Fitting a nanobody to a UBA domain

A small, greasy patch gives a binder little to hold. On this UBA domain-containing protein from Strongyloidea, methionine, phenylalanine and leucine side chains lie beside a glycine-rich turn with exposed backbone. The problem is to cover the nonpolar surface while leaving the polar groups with partners.

The target sequence: MYFLGYHSIAIVNVRYFATEAIKLKYQDPEVLYASQLEQLAGMGFSNRAQNIAALRASFGDLNAAVERLLNSP

The starting nanobody: QVQLVETGGGLVQAGGSLRLSCAASGSISSGNNYGWFRQAPGKEREFVATIDSGDLIIYYADSVKGRFTISRDNGKNMVYLQMHSLKPEDTAIYYCAAWWVWTPPGTRRLAYWGQGTQVTVSS

Predicted structure:
Amino acid sequence: MYFLGYHSIAIVNVRYFATEAIKLKYQDPEVLYASQLEQLAGMGFSNRAQNIAALRASFGDLNAAVERLLNSP
Amino acid sequence: QVQLVETGGGLVQAGGSLRLSCAASGSISSGNNYGWFRQAPGKEREFVATIDSGDLIIYYADSVKGRFTISRDNGKNMVYLQMHSLKPEDTAIYYCAAWWVWTPPGTRRLAYWGQGTQVTVSS
């Protein structure tokens, strides 16, 4: 019966897309730190790559990233 | 060269209010961003509030939202932190900082810090 096949295919596709979305979120710093990156830019920290490096070094902690950016050589 | 001097700190009872001021002098430009930071005994310094060079983009730490207000008067090179509903956990040395929006490639990022003003909130 095609209806059982359609339900199985739809369930598998939903799980697959949700799994891939989670992987992309945790691997891509632009997704992982999207909120923090927006805040850093608004605070006047205009170098995106430096902002990402600071957030990675601070494990996403905005306060630690700000301190790192203000006190870096 | 920029110099920042904080004033307005002191001892206040919980629930009280204080207004901190930061006077900026020296080579001031309109491109400066300003912020207030604080360091409690035994803790790392944390940002409290920031205001951009255009006076449009303001951020607050979650712990002070709705209680603190940052503002600046570019004509007087002053930055303010109005604090209301103060709590003992707000006790700290409060620092004013200034930094630029842009620096040339290969240039060290420059930030200027004041020497701080003590705020003590008693229960």

Residues are numbered sequentially along each chain, without an antibody numbering scheme. All structures and binding effects here are model predictions, not experimental findings.

At the start, the binder's framework residues F37, R45, F47 and W113 meet the target's helical stretch from L62 to N71. CDR2 covers the target's Q39, G42 and M43, while W99 in CDR3 reaches F45 and L70. Every mutation is in the binder and is made on the best design so far.

In simulations, the mutant with N33->T in CDR1 and R108->L in CDR3 is predicted to bind less favorably than the start. N33 only grazed the target's M43 and G44, and R108 its S72 and P73. The mutant has no reliable placement on the target, which such faint contacts do not explain.

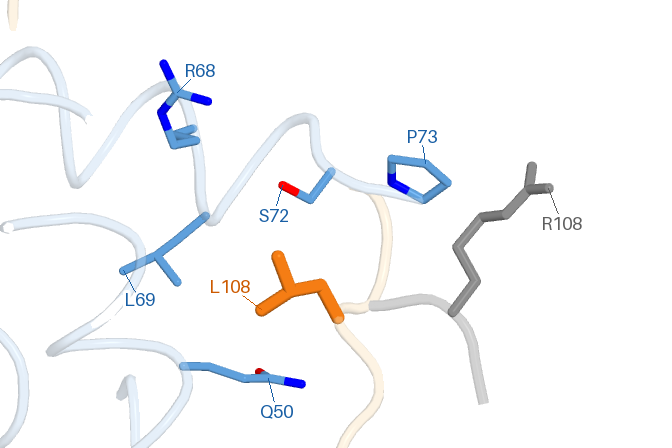
R108->L laid onto the earlier pose near target L69, S72 and P73, with the old side chain gray, the new orange and the target blue. The close-ups each come from a single predicted structure, whose polar contacts are dashed; a bond that most other predictions lack is treated as absent in the text.

Upon I57->T and W99->F, the complex is predicted to form less readily, and its pose is uncertain. I57 rested on the target's G42, while W99 lay against F45 and L70 and hydrogen-bonded to the M43 backbone. Phenylalanine lacks the indole NH, a plausible cause, though the mutations are not separated.

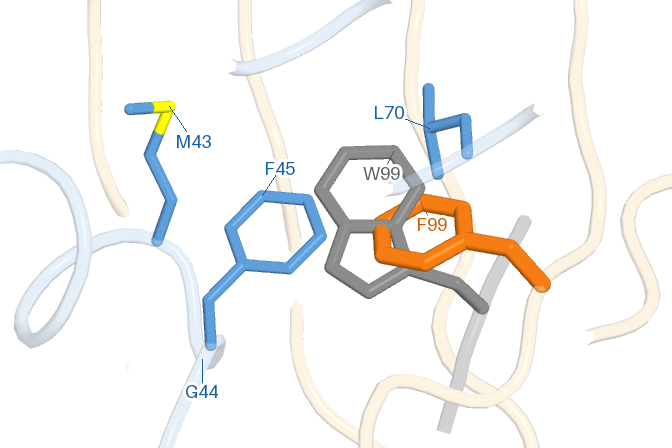
W99->F near target M43, F45 and L70.

The binder is changed by Y59->K and R108->Y, and predicted binding suffers. Y59 covered the target's Q39, G42 and M43, where a positive charge may fit poorly. With no trustworthy pose and R108 also replaced, that is only a guess.

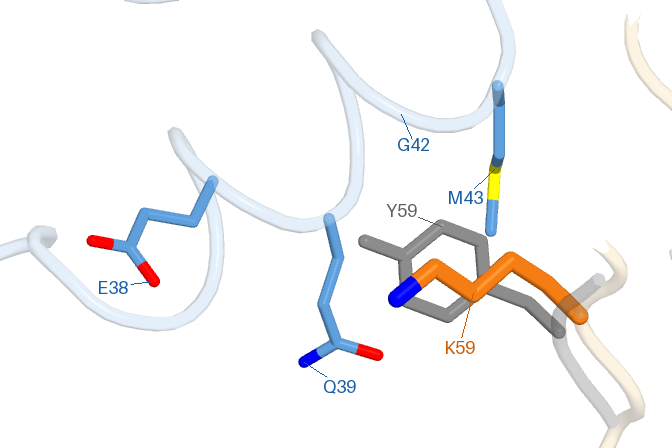
Y59->K near target Q39, G42 and M43.

If Y59->E and A111->S are introduced, predicted binding is about unchanged. E59 keeps the target's Q39 and M43 but leaves G42, and S111 trades alanine's packing on L70 for a hydrogen bond to its backbone. The binder's F47 loses packing on L62 and N63. Gains and losses may cancel, and the start remains the best design so far.

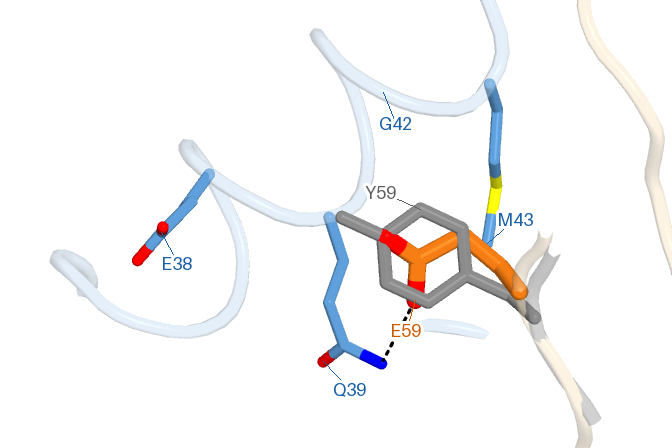
Y59->E near target Q39, G42 and M43.

The mutant with D52->T in CDR2 and W102->Q in CDR3 is, as modelled, a stronger binder. D52 only brushed the target's G42, whereas T52 settles against M43, which probably suits a methyl group better than a carboxylate. Q102 makes a backbone hydrogen bond to S46, which W102 hardly reached, and the binder's N33 bonds to the G44 backbone. Both mutations are carried forward.

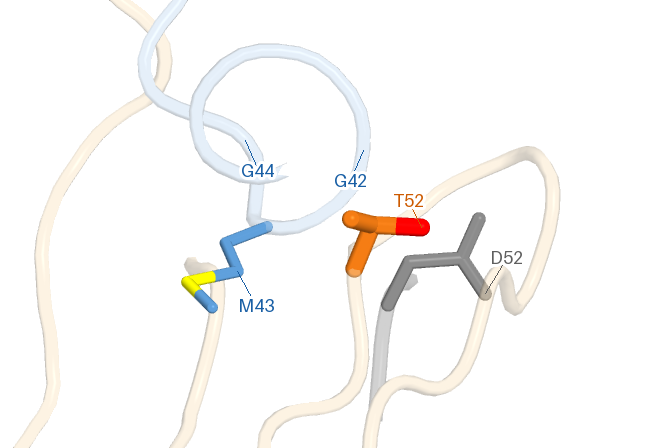
D52->T near target G42, M43 and G44.

With Y59->I and L110->T, the nanobody is predicted to bind more favorably than the best design so far. I59 gives up the target's Q39 but stays on G42 and M43, and neither residue at 110 makes a lasting contact. A compact hydrophobe may fit the methionine better than a ring does, though the gain belongs to the pair. Both are kept.

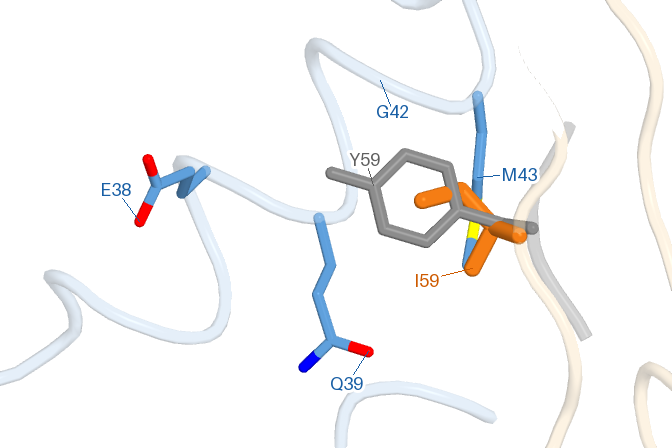
Y59->I near target Q39, G42 and M43.

Upon I57->S and T103->P, the modelled complex forms more readily. Serine still sits against the target's G42 and adds a hydrogen bond to its backbone, which isoleucine's side chain cannot offer. Position 103 stays clear of the target, but the binder's T110 now bonds to the S72 backbone, perhaps because proline reshapes CDR3. This becomes the best design so far.

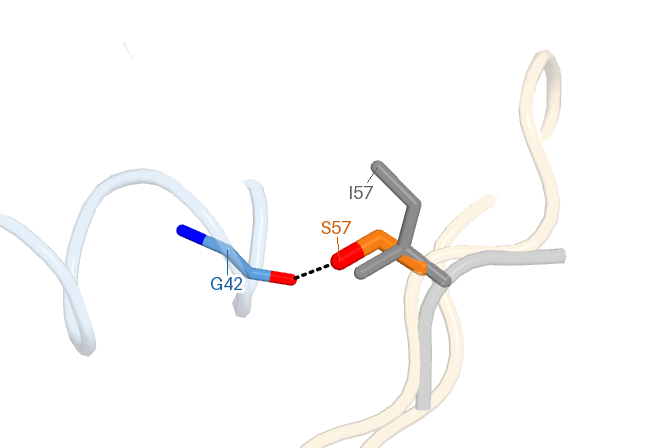
I57->S beside target G42.

The next mutant carries I59->R and A111->G, and a large predicted impairment follows. R59 keeps the target's G42 but loses M43, and G111 scarcely reaches L70. The binder's R45 loses its bond to N63, and F47 its packing on L62. New contacts from N33 and T110 apparently cannot repay uncovering so much nonpolar surface.

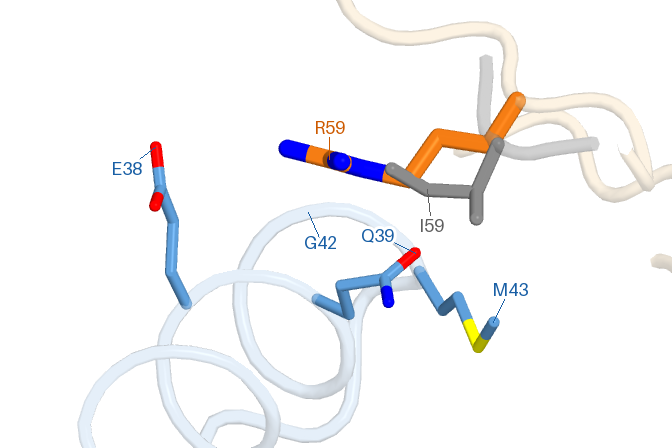
I59->R near target G42 and M43.

With S57->I and W100->K, the predicted verdict is weaker binding. Isoleucine stays on the target's G42 without serine's hydrogen bond, and position 100 makes no stable contact either way. The binder's T110 also loses its bond to S72, while R108 gains packing on P73.

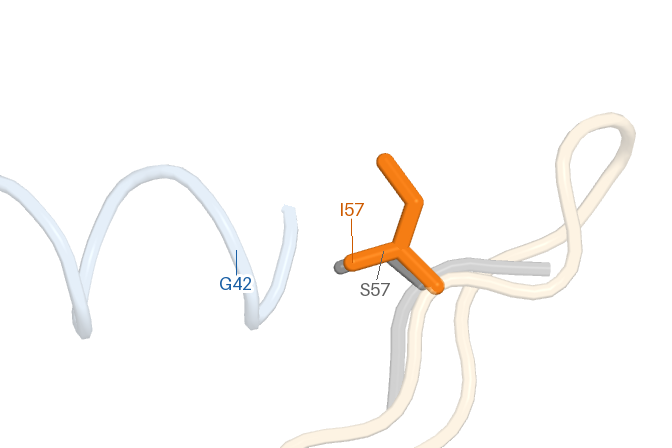
S57->I beside target G42.

Pairing S57->I with R109->P gives what is predicted to be a weaker binder. The bond to the target's G42 disappears again, and P109 merely skims S72, where R109 had no lasting contact. The shared mutation casts suspicion on isoleucine at 57.

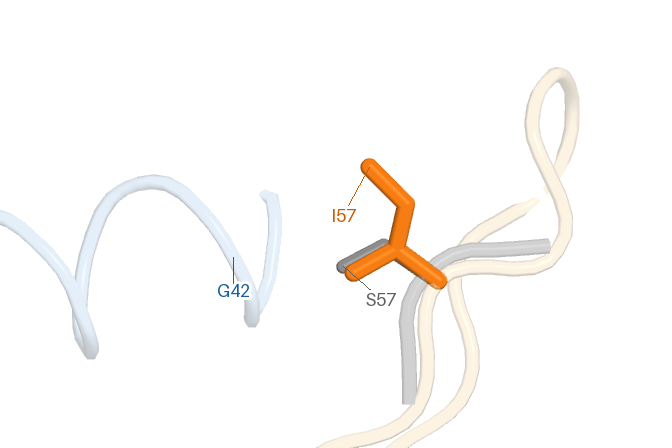
S57->I next to target G42.

In simulations, the G106->S and T107->D mutant is expected to bind about as favorably as the best design so far, which stays in place. Neither CDR3 position engages the target before or after, which probably explains why even an added charge is tolerated.

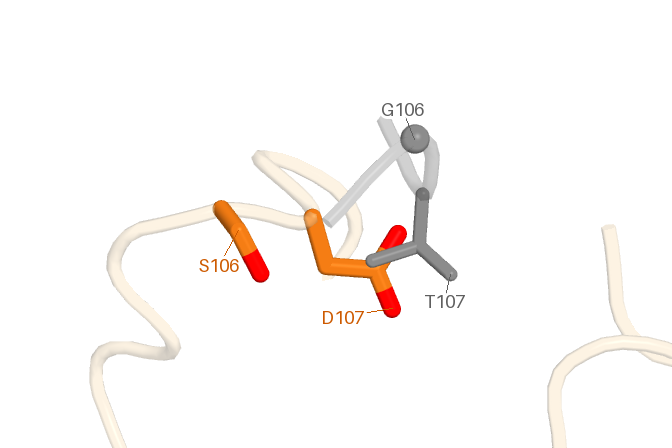
G106->S and T107->D, with no target residue close enough to draw.

Upon W99->I and A111->Y, the complex is predicted to form far less readily, with no dependable pose. Both original residues lay against the target's L70. Isoleucine cannot reproduce tryptophan's broad face or its bond to M43, and tyrosine may be too large for alanine's place.

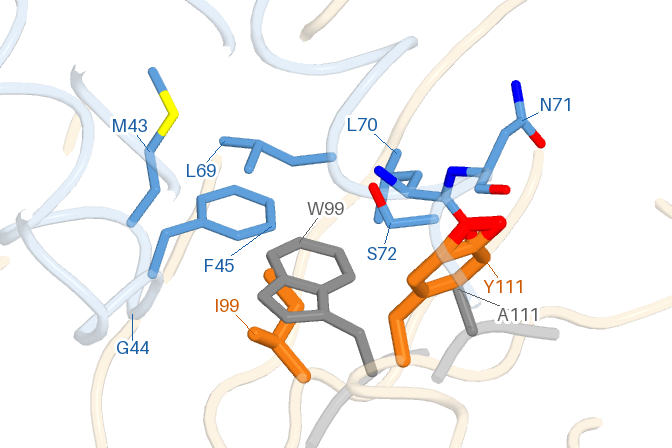
W99->I and A111->Y near target M43, F45 and L70.

The binder takes G106->S and R109->P, with essentially no net effect on predicted binding. S106 stays off the target, P109 finds its F45, and the binder's T110 loses the bond to S72. Since proline is tolerated here, the earlier loss with S57->I and R109->P more likely comes from position 57.

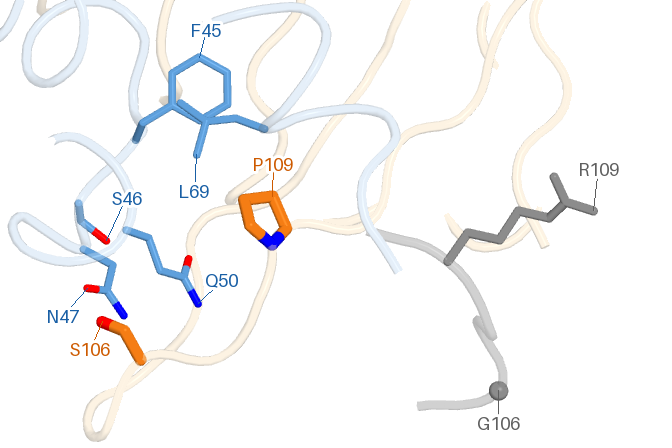
R109->P and G106->S near target F45, S46 and L69, with the old binder laid onto the new pose.

If T52->Q and T110->R are introduced, the prediction is little change. Q52 leaves the target's M43 to lie on G44 and bond to the A41 and G42 backbone, while the binder's S57 loses its own bond to G42 and I59 picks up Q39. R110 exchanges the S72 bond for packing on F45 and L70. One set of contacts seems to substitute for another.

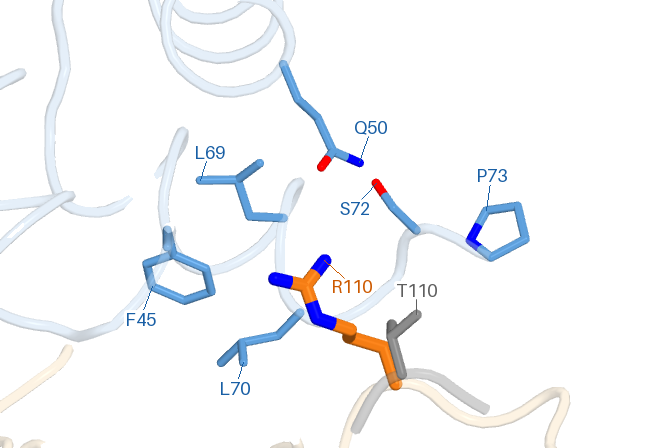
T110->R near target F45, L70 and S72.

Modelled on the target, the I59->V and T110->A mutant looks much the same as a binder. Valine covers the target's G42 and M43 and also meets Q39. Alanine only grazes L69, L70 and S72, so threonine's hydrogen bond appears dispensable.

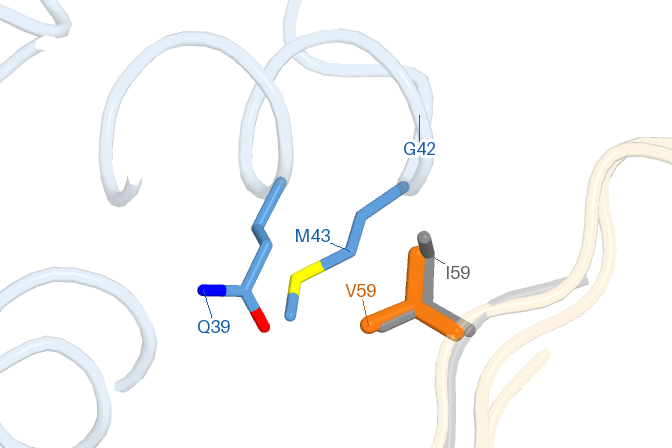
I59->V near target Q39, G42 and M43.

Simulations of S57->I with I59->Y give far less favorable predicted binding. I57 loses the hydrogen bond and hardly reaches the target's G42, while Y59 lies on Q39 and M43, also leaving G42. A new backbone bond from the binder's V101 to S46 does not compensate. The drop exceeds those of the other S57->I mutants, suggesting that tyrosine adds a cost, perhaps because two bulky neighbors cannot both approach the glycine.

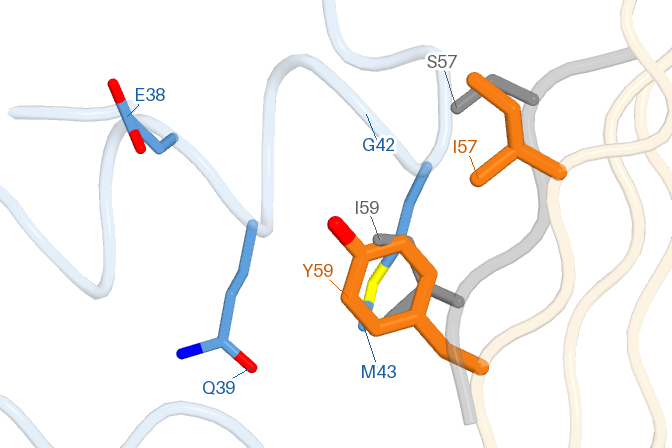
S57->I and I59->Y near target Q39, G42 and M43.

Upon T52->L and W99->I, the computed complex forms much less readily and has no credible pose. T52 rested on the target's M43, and W99 tied that residue's backbone to the F45 and L70 surface. Leucine may contribute, but every mutant lacking W99 has lost its pose, which points toward the tryptophan.

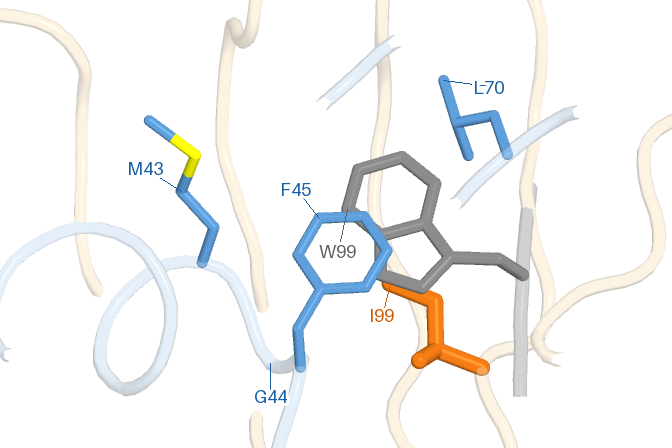
W99->I near target M43, F45 and L70.

The binder receives S57->D and A111->S, and predicted binding holds about level. D57 only brushes the target's G42, while S111 keeps the packing on L70 and bonds to its backbone. The binder's N33 gains a bond to G44 as T110 loses its bond to S72. Serine's bond at 57 thus seems replaceable, at least with gains elsewhere.

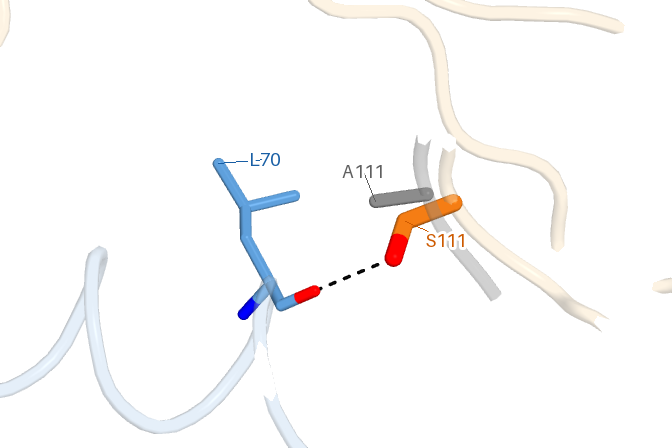
A111->S beside target L70.

The best design overall carries D52->T, I57->S, Y59->I, W102->Q, T103->P and L110->T. It is predicted to bind far better than the start, with moderate confidence in the modelled interface.

Its sequence: QVQLVETGGGLVQAGGSLRLSCAASGSISSGNNYGWFRQAPGKEREFVATITSGDLSIIYADSVKGRFTISRDNGKNMVYLQMHSLKPEDTAIYYCAAWWVQPPPGTRRTAYWGQGTQVTVSS

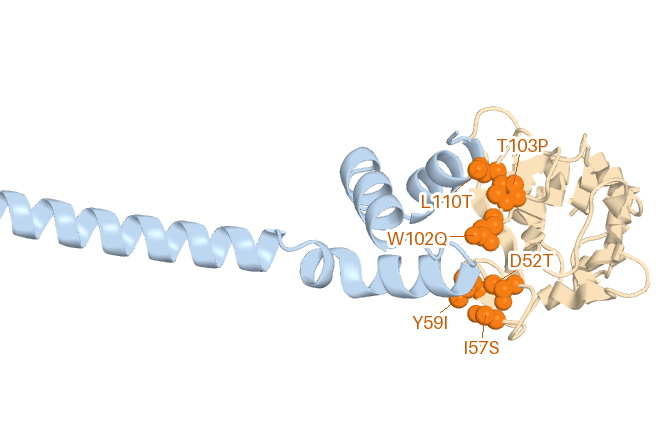
The final complex, with the target pale blue, the binder pale orange and the side chains that differ from the start as orange spheres.

The predictions favor a binder that covers the target's M43, F45 and L70 and offers hydrogen bonds to the nearby backbone. Tryptophan at binder position 99 does both. The framework, never varied here, supplies F37 on V66 and L70, F47 on M43 and L62, W113 on L70, and a salt bridge from R45 to E67.

Around the target's G42 and M43, the models favor a compact CDR2: threonine at 50 and 52, with glutamine tolerated at 52, a small polar residue such as serine at 57, and isoleucine or valine at 59. Against L70, position 111 suits alanine or serine, while 106, 107, 109 and 110 accept some variety. Although mutations always came in pairs, the predictions argue against replacing W99 or R108, against isoleucine at 57, against tyrosine or a positive charge at 59, and against glycine or a large ring at 111.